This report concerns the surface of a bacterial DUF192 domain-containing protein that a small designed binder covers: a largely aromatic and nonpolar patch, with arginines around it. The binder is a 66-residue minibinder, with a long loop leading into three helices. All structures and binding outcomes described here were computed by models, and none should be taken as an experimental result.

Target sequence: MLARNATRGTVLARRVRVARTGWTRFRGLMGVPALSPGEALLIERCRAIHTCFLRFAIDALFLDRRGCVVAAVRDLRPWRCRSGQRATRVLELPAGTLAATGTVTGDRVSFEGVERARLV

Starting binder sequence: QLLRFNNPDELENPGMTAGEVVLPMYRLASEEQRRVIREEMEFLAAHSDDAEVRAMARDVLREIAQ

Backbone model:
């Protein structure tokens, strides 16, 4: 599945995995050694995340039900918690993705294609 | 124990701390997972370059020692 900043015409990630279950949503990227360029995790039914046990910093987009960015967090280091008011999903991205794409609060994110795999 | 990342009250406040995530995880964890968590908290308390992370780790260690 591909994530795009529809407002700016940029690609955010080409390999988006989706966390749908309570455990996969909670685990997120815990235990993952790295998040490579072009990879992302979309956490469904989520408005708050943690980076506990992560081994790397991430960028995060807090999205409402329309895909609008209600909060954008750059370089979120491990052992932190963040929340976005009115968010219904969170897109976790490699650190630096928001800077490289110019993505800010108010931008619209769209998703294309079929989910190819779920994060275990 | 459930994660609190969907709690409406957390969205209106600056958010929960990492310790508030770790403690429920510890309480529901298996004995092996508890050992891993405790060891990680011990490492962070001794070696993290972030004073808030060191303080969080010490608080977690105090709580789980009870």
């Amino acid at each position: 599945m591909l994530a795009r900043n529809a407002t700016r015409g940029t690609v955010l990630a080409r390999r988006v995995r989706v966390a749908r279950t309570g455990w996969t949503r909670f685990r997120g990227l815990m235990g993952v050694p790295a998040l490579s360029p072009g990879e992302a995790l979309l956490i469904e039914r989520c408005r708050a995340i943690h980076t506990c046990f992560l081994r790397f910093a991430i960028d995060a987009l807090f999205l409402d039900r329309r895909g609008c960015v209600v909060a954008a967090v750059r370089d979120l280091r491990p052992w932190r918690c963040r929340s976005g008011q009115r968010a219904t999903r969170v897109l976790e991205l490699p650190a630096g993705t928001l800077a490289a794409t110019g993505t800010v609060t108010g931008d619209r994110v769209s998703f294309e294609g079929v989910e190819r795999a779920r994060l275990v | 124990q459930l994660l609190r990342f969907n709690n409406p009250d957390e969205l209106e406040n600056p958010g929960m701390t990492a310790g508030e995530v770790v403690l429920p995880m510890y309480r529901l964890a298996s004995e092996e997972q508890r050992r891993v968590i405790r060891e990680e908290m011990e490492f962070l308390a001794a070696h993290s370059d972030d004073a808030e992370v060191r303080a969080m780790a010490r608080d977690v260690l105090r709580e789980i020692a009870q």

In the starting model, the binder's helices did most of the work. On helix 1, Val21 sat against target Phe26, His50 and Cys52, while Met25 reached target Phe26, Met30 and Phe53. Ala18 and Val22 on helix 1, Met41 and Leu44 on helix 2, and Val53 and Met56 on helix 3 all lay against target Trp79. Ile37 on helix 2 touched target Phe53, and Glu40 touched both Phe53 and Trp79. Asp50, in the loop between helices 2 and 3, formed a salt bridge with target Arg80. The leading loop made no steady contact.

Each round below introduced one or more mutations into the running best, which was replaced only when a variant was predicted to bind better.

### Round 1: positions 5, 8 and 40

The mutations were phenylalanine 5 to tryptophan and proline 8 to arginine, both in the leading loop, and glutamate 40 to leucine on helix 2. Binding to the target under this set was predicted to be impaired, and the starting design remained the running best. Phe5 and Pro8 had no steady target contact to lose, whereas Glu40 had lain against target Phe53 and Trp79. The variant gave no reliable pose, so the loss could not be assigned to any one mutation.

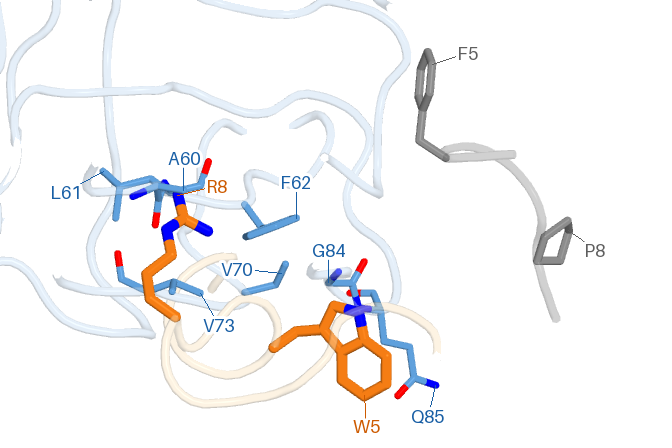
Phenylalanine 5 to tryptophan and proline 8 to arginine, with old side chains in gray, new ones in orange and target residues, including Leu61, Phe62 and Val70, in blue. Only one of the repeated predictions is pictured each time, with dashes for its possible hydrogen bonds; the description keeps to bonds found in a majority of the models.

### Round 2: position 40

Glutamate 40 to phenylalanine was made alone on helix 2. The binder with this mutation was predicted to underperform the running best, which stayed unchanged. Glu40 had rested against target Phe53 and Trp79, and no dependable placement was found for its replacement. An added aromatic ring might have been expected to suit two aromatic neighbors; the loss of the negative charge on this arginine-rich target may have mattered more.

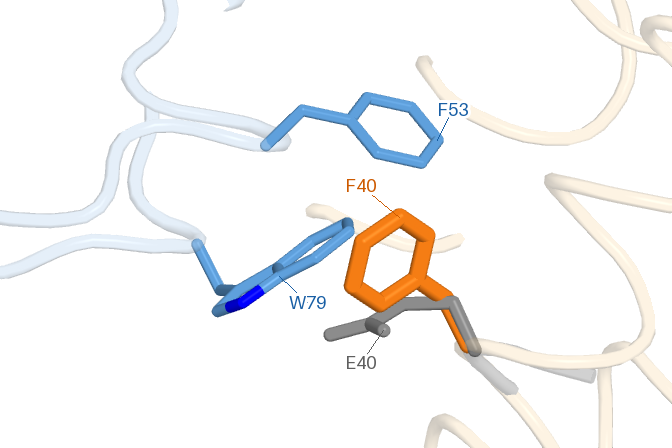
Glutamate 40 to phenylalanine, laid onto the earlier pose beside target Phe53 and Trp79.

### Round 3: positions 8 and 12

Proline 8 to phenylalanine and glutamate 12 to isoleucine were both made in the leading loop. In simulations of the complex with the target, this variant was predicted to bind more favorably than the running best, and it became the new one. Neither original residue had a steady contact. In a shifted pose, Phe8 met target Gly22, Trp23 and Phe26, and Ile12 met Phe26, Ala48, Ile49 and His50. Binder Asp9 also gained a salt bridge with target Arg25, Leu11 reached Phe26, and Pro14 reached Arg47. The likely benefit was new nonpolar contact along the loop, though the two mutations were not separated.

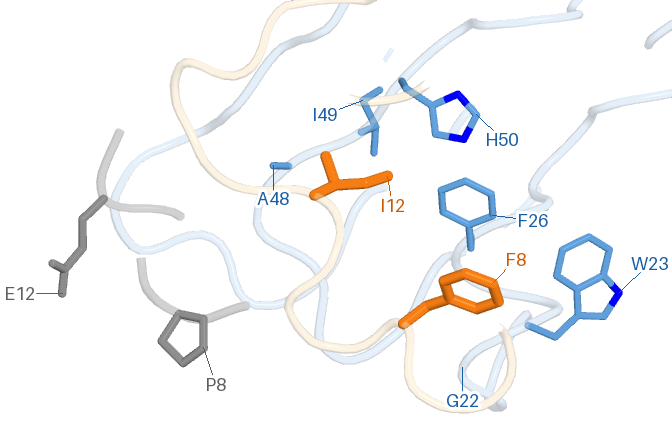
Proline 8 to phenylalanine and glutamate 12 to isoleucine, with target Trp23, Phe26, Ile49 and His50 among the residues drawn.

### Round 4: positions 14 and 21

Proline 14 to alanine, in the leading loop, was combined with valine 21 to alanine on helix 1. For this variant, the predicted strength of binding shrank greatly, and the running best was kept. Pro14 had lain against target Arg47 and Ser83, and Val21 against Phe26, His50 and Cys52. Neither alanine could be placed with confidence. Both mutations trimmed nonpolar bulk from the interface, which may explain the loss, but their shares are unknown.

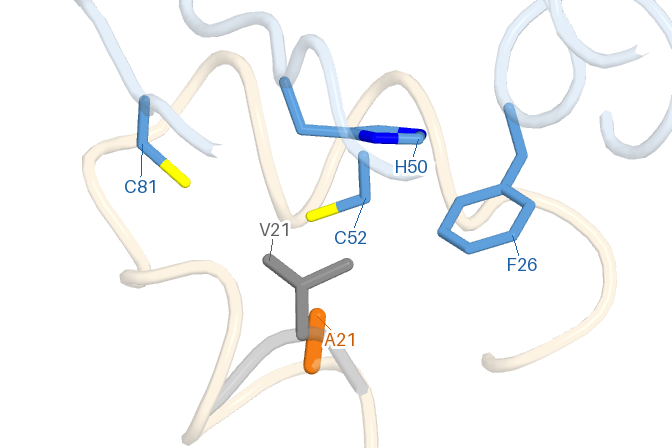
Valine 21 to alanine, laid onto the earlier pose near target Phe26, His50, Cys52 and Cys81.

### Round 5: positions 2, 4 and 9

Three mutations were made in the leading loop: leucine 2 to phenylalanine, arginine 4 to glutamine and aspartate 9 to arginine. Binding under this set was predicted to be improved, and the variant became the running best. The contacts did not explain why. Positions 2 and 4 had no steady contact before or after, and Arg9 gave up the salt bridge that Asp9 had made with target Arg25. Phe8 also lost its contact with Gly22, and Leu11 its contact with Phe26. That salt bridge was evidently not essential to the prediction.

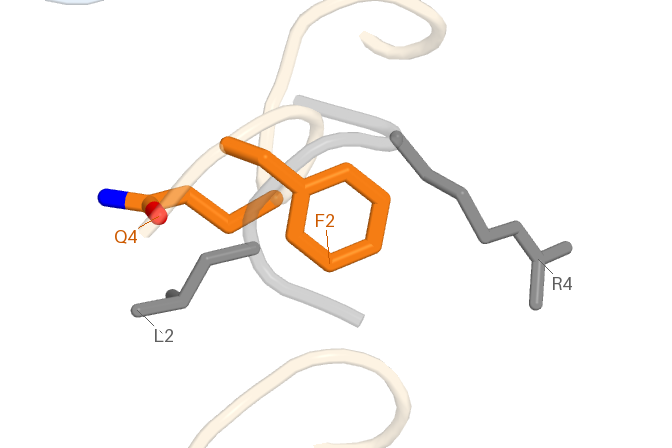
Leucine 2 to phenylalanine and arginine 4 to glutamine, with no target residue close enough to be drawn.

### Round 6: positions 8, 37 and 41

Phenylalanine 8 to methionine in the leading loop was joined by isoleucine 37 to leucine and methionine 41 to leucine on helix 2. The binder with these mutations was predicted to underperform the running best by a wide margin, so it was not carried forward. Phe8 had met target Phe26, Ile37 had made only slight contact with Phe53, and Met41 had lain against Trp79. All three replacements were nonpolar, so polarity offered no explanation, and without a trustworthy pose the cause stayed open.

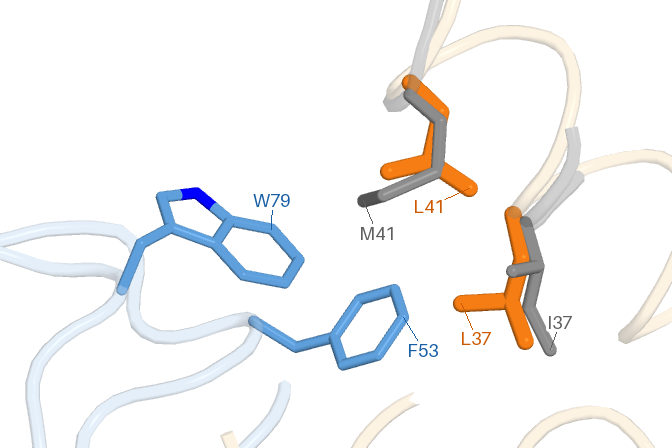
Isoleucine 37 to leucine and methionine 41 to leucine, laid onto the earlier pose near target Phe53 and Trp79.

### Round 7: position 6

Asparagine 6 to proline was made alone in the leading loop. In simulations of the complex, this variant was predicted to bind more favorably than the running best and took its place. Position 6 had no steady target contact with either residue, so direct contact did not account for the gain. Proline restricts backbone motion, and a less flexible loop is one possible reason.

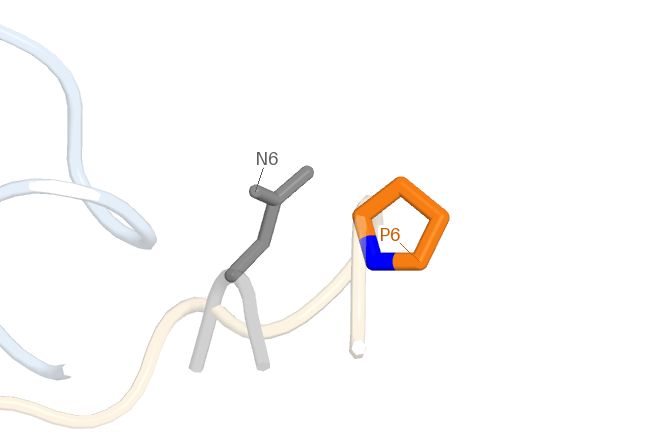
Asparagine 6 to proline, with no target residue close enough to be drawn.

### Round 8: positions 8, 16 and 18

Phenylalanine 8 to glutamine and methionine 16 to leucine, in the leading loop, were combined with alanine 18 to asparagine on helix 1. For this variant, the predicted strength of binding shrank greatly, and the running best was retained. Phe8 had met target Trp23 and Phe26, Met16 had made minor contact with Cys81, and Ala18 had lain against Trp79. The new side chains had no reliable placement. Two of them brought polar groups to aromatic surroundings, a plausible but unisolated cause.

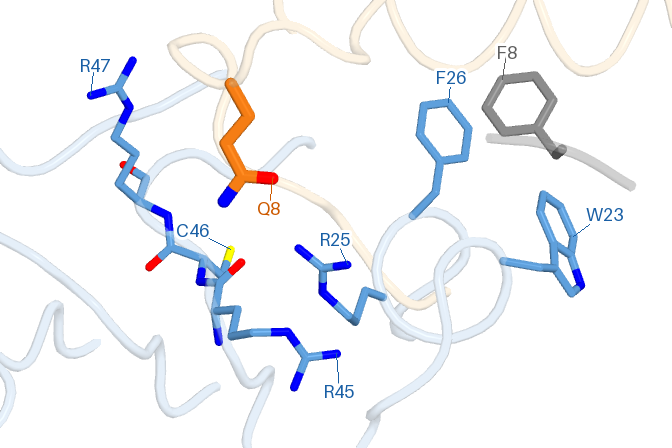
Phenylalanine 8 to glutamine, laid onto the earlier pose, with target Trp23, Arg25 and Phe26 among the residues drawn.

### Round 9: position 44

Leucine 44 to glutamine was made alone on helix 2. Binding under this mutation was predicted to be impaired, and the running best stood. Gln44 still lay against target Trp79, as Leu44 had, but the pose shifted. In the leading loop, Phe2 lost contact with target Gly31, Leu3 with Phe53, and Phe5 with Trp23. A polar side chain was probably a poorer partner for the tryptophan than a nonpolar one.

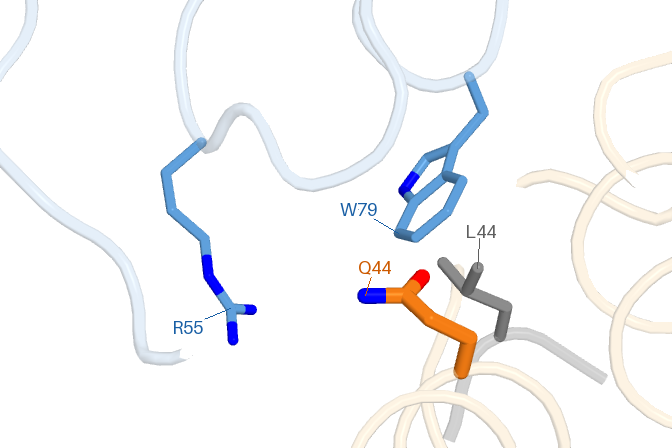
Leucine 44 to glutamine, with target Arg55 and Trp79 drawn.

### Round 10: position 5

Phenylalanine 5 to isoleucine was made alone in the leading loop. The binder with this mutation was predicted to match the running best, which kept Phe5. Both side chains lay against target Trp23. The site apparently accepted a nonpolar residue with or without an aromatic ring.

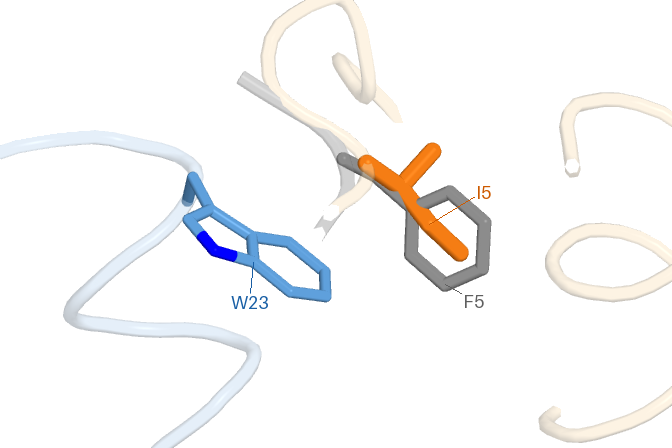
Phenylalanine 5 to isoleucine, beside target Trp23.

### Round 11: positions 3, 12 and 56

Leucine 3 to arginine and isoleucine 12 to arginine, in the leading loop, were combined with methionine 56 to phenylalanine on helix 3. In simulations of the complex, this variant was predicted to bind far less favorably than the running best, which was left in place. Leu3 had met target Phe53, Ile12 had met Phe26, Ala48, Ile49 and His50, and Met56 had met Trp79. None of the replacements was confidently placed. Putting two positive charges into nonpolar contacts on an arginine-rich target was a likely contributor.

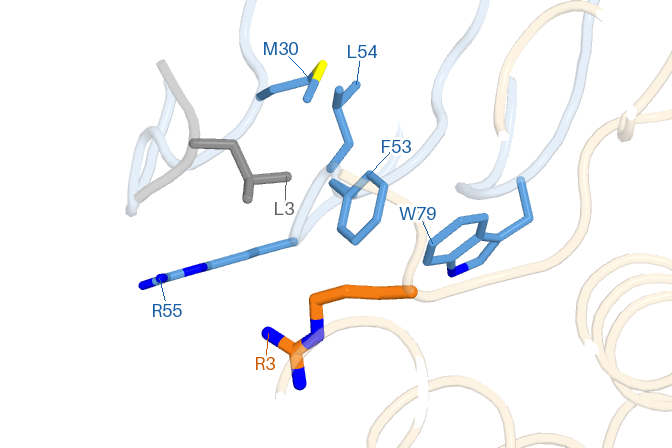
Leucine 3 to arginine, laid onto the earlier pose, with target Met30, Phe53 and Trp79 among the residues drawn.

### Round 12: positions 3, 18 and 37

Leucine 3 to isoleucine in the leading loop was joined by alanine 18 to lysine on helix 1 and isoleucine 37 to valine on helix 2. For this variant, the predicted strength of binding shrank greatly, and the running best was unchanged. Leu3 had lain against target Phe53, Ala18 against Trp79, and Ile37 only lightly against Phe53. No firm pose emerged. The lysine, the only charged newcomer, may have been unwelcome beside Trp79, but the set did not isolate it.

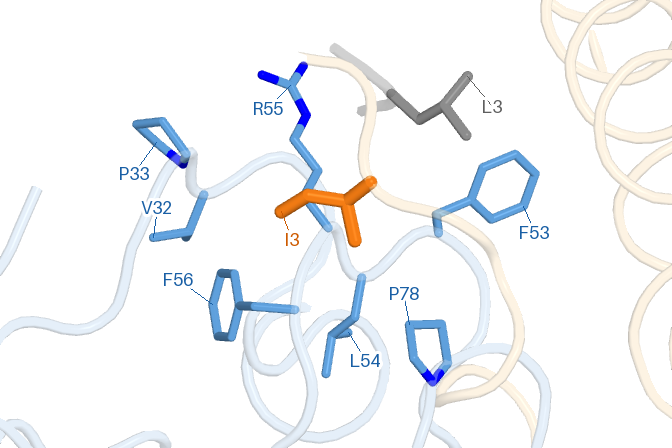
Leucine 3 to isoleucine, laid onto the earlier pose, with target Phe53, Leu54 and Pro78 among the residues drawn.

### Round 13: position 8

Phenylalanine 8 to isoleucine was made alone in the leading loop. Binding under this mutation was predicted to be improved, and the variant became the running best. Ile8 kept the contacts of Phe8 with target Trp23 and Phe26. The listed contacts therefore did not explain the gain, although they showed that an aromatic ring was not required here.

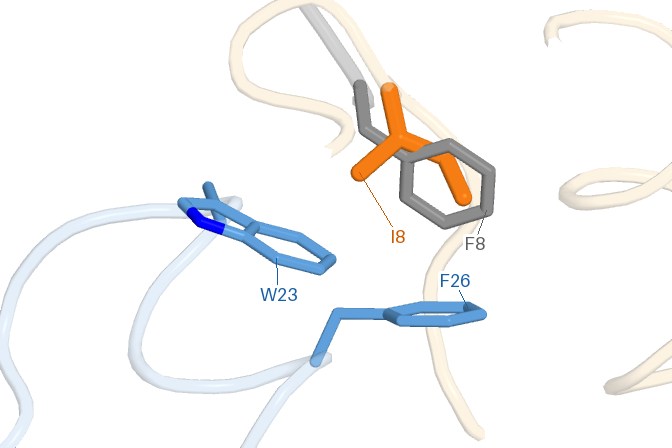
Phenylalanine 8 to isoleucine, beside target Trp23 and Phe26.

### Round 14: positions 12 and 14

Isoleucine 12 to leucine and proline 14 to aspartate were both made in the leading loop. The binder with this pair was predicted to underperform the running best by a wide margin, so the pair was dropped. Ile12 had met target Phe26, Ala48, Ile49 and His50, and Pro14 had met Arg47, Ala48 and Ser83. Neither new residue settled into a credible position. Aspartate could in principle have paired with Arg47, but any such benefit did not rescue the combination.

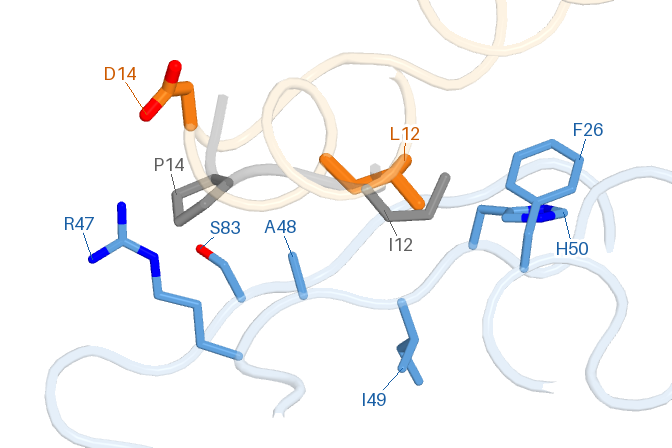
Isoleucine 12 to leucine and proline 14 to aspartate, with target Phe26, Arg47, Ile49 and His50 among the residues drawn.

### Round 15: positions 22 and 40

Valine 22 to methionine on helix 1 was combined with glutamate 40 to tyrosine on helix 2. In simulations of the complex, this variant was predicted to bind far less favorably than the running best, which was kept. Val22 had made only light contact with target Cys52 and Trp79, while Glu40 had lain against Phe53 and Trp79. The modelled pose was not reliable. Tyrosine, like the earlier leucine and phenylalanine, removed the negative charge at position 40, a possible common cause.

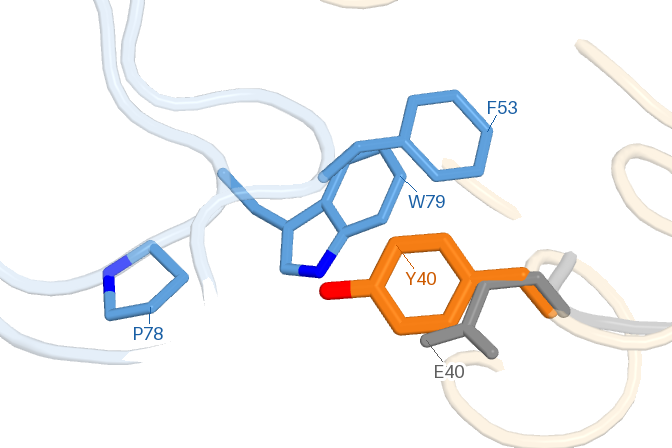
Glutamate 40 to tyrosine, laid onto the earlier pose near target Phe53, Pro78 and Trp79.

### Round 16: position 3

Leucine 3 to alanine was made alone in the leading loop. For this variant, the predicted strength of binding shrank greatly, and the running best remained. Leu3 had lain against target Phe53; Ala3 made only marginal contact with Trp23. Binder Gln4 lost its hydrogen bond to Trp23, and Pro14 its contact with Ala48. Ala18 and Val22 gained contact with Trp79, without offsetting the loss. Alanine was probably too small to replace leucine's nonpolar contact.

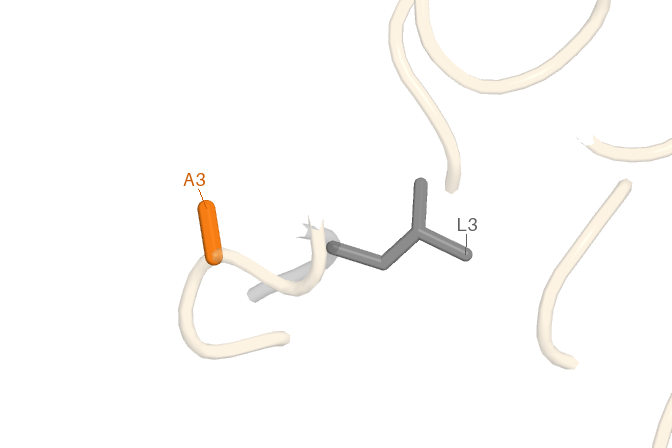
Leucine 3 to alanine, with no target residue close enough to be drawn.

### Round 17: position 50

Aspartate 50 to valine was made alone in the loop between helices 2 and 3. Binding under this mutation was predicted to be severely impaired, and the running best was not replaced. Asp50 had formed a salt bridge with target Arg80. Valine carries no charge and could not form one, which is the likeliest reason for the loss.

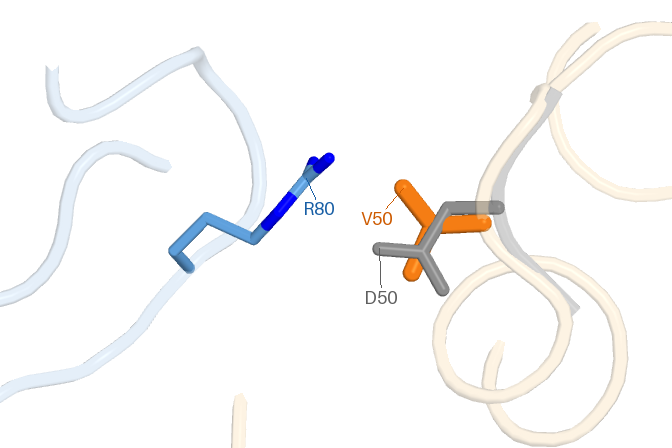
Aspartate 50 to valine, laid onto the earlier pose beside target Arg80.

### The final design

The overall best was the variant from round 13, which carried phenylalanine 2, glutamine 4, proline 6, isoleucine 8, arginine 9 and isoleucine 12. It was predicted to bind far better than the starting design.

Final binder sequence: QFLQFPNIRELINPGMTAGEVVLPMYRLASEEQRRVIREEMEFLAAHSDDAEVRAMARDVLREIAQ

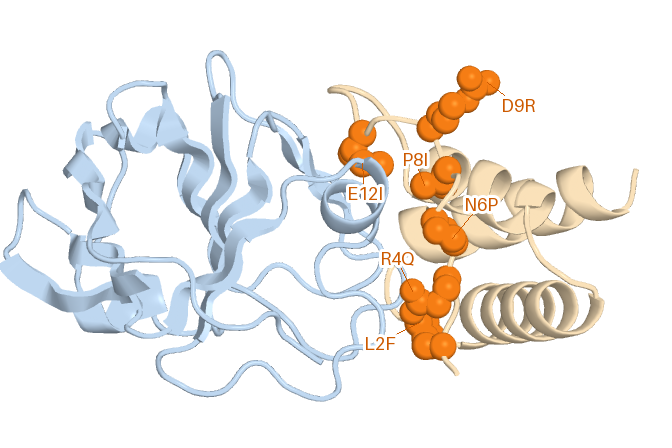
The whole final complex, with the target in pale blue, the binder in pale orange and the side chains that differ from the start as orange spheres.

### What this target wants from a binder

The predictions favored a nonpolar leading loop working alongside the helices. Leucine at position 3, against target Phe53, had the clearest support, since alanine alone was costly. Position 5 accepted phenylalanine or isoleucine against Trp23. At position 8, isoleucine was preferred to phenylalanine against Trp23 and Phe26. Isoleucine 12 and proline 14 belonged to the best design, but their replacements were tested only in combinations.

On the helices, the predictions favored nonpolar side chains facing Trp79, with leucine 44 better than glutamine. Valine 21 and methionines 25, 41 and 56 also contributed contacts, though no single mutation tested them. Glutamate suited position 40, where every uncharged replacement accompanied a loss and phenylalanine failed to help even alone. Aspartate 50 was strongly favored opposite Arg80. Aspartate 49 paired with Arg77 in the final model but was never varied.

The predictions advised against trimming leucine 3, removing the charge at position 50 or placing a polar residue at position 44. Positive charge at positions 3, 12 or 18 also looked unpromising, although it was tried only alongside other mutations. Not every charge pair mattered equally: the contact between Asp9 and Arg25 was lost in a round that improved predicted binding. Gains at positions without steady target contact, such as proline 6, were a reminder that the contacts alone did not explain every result.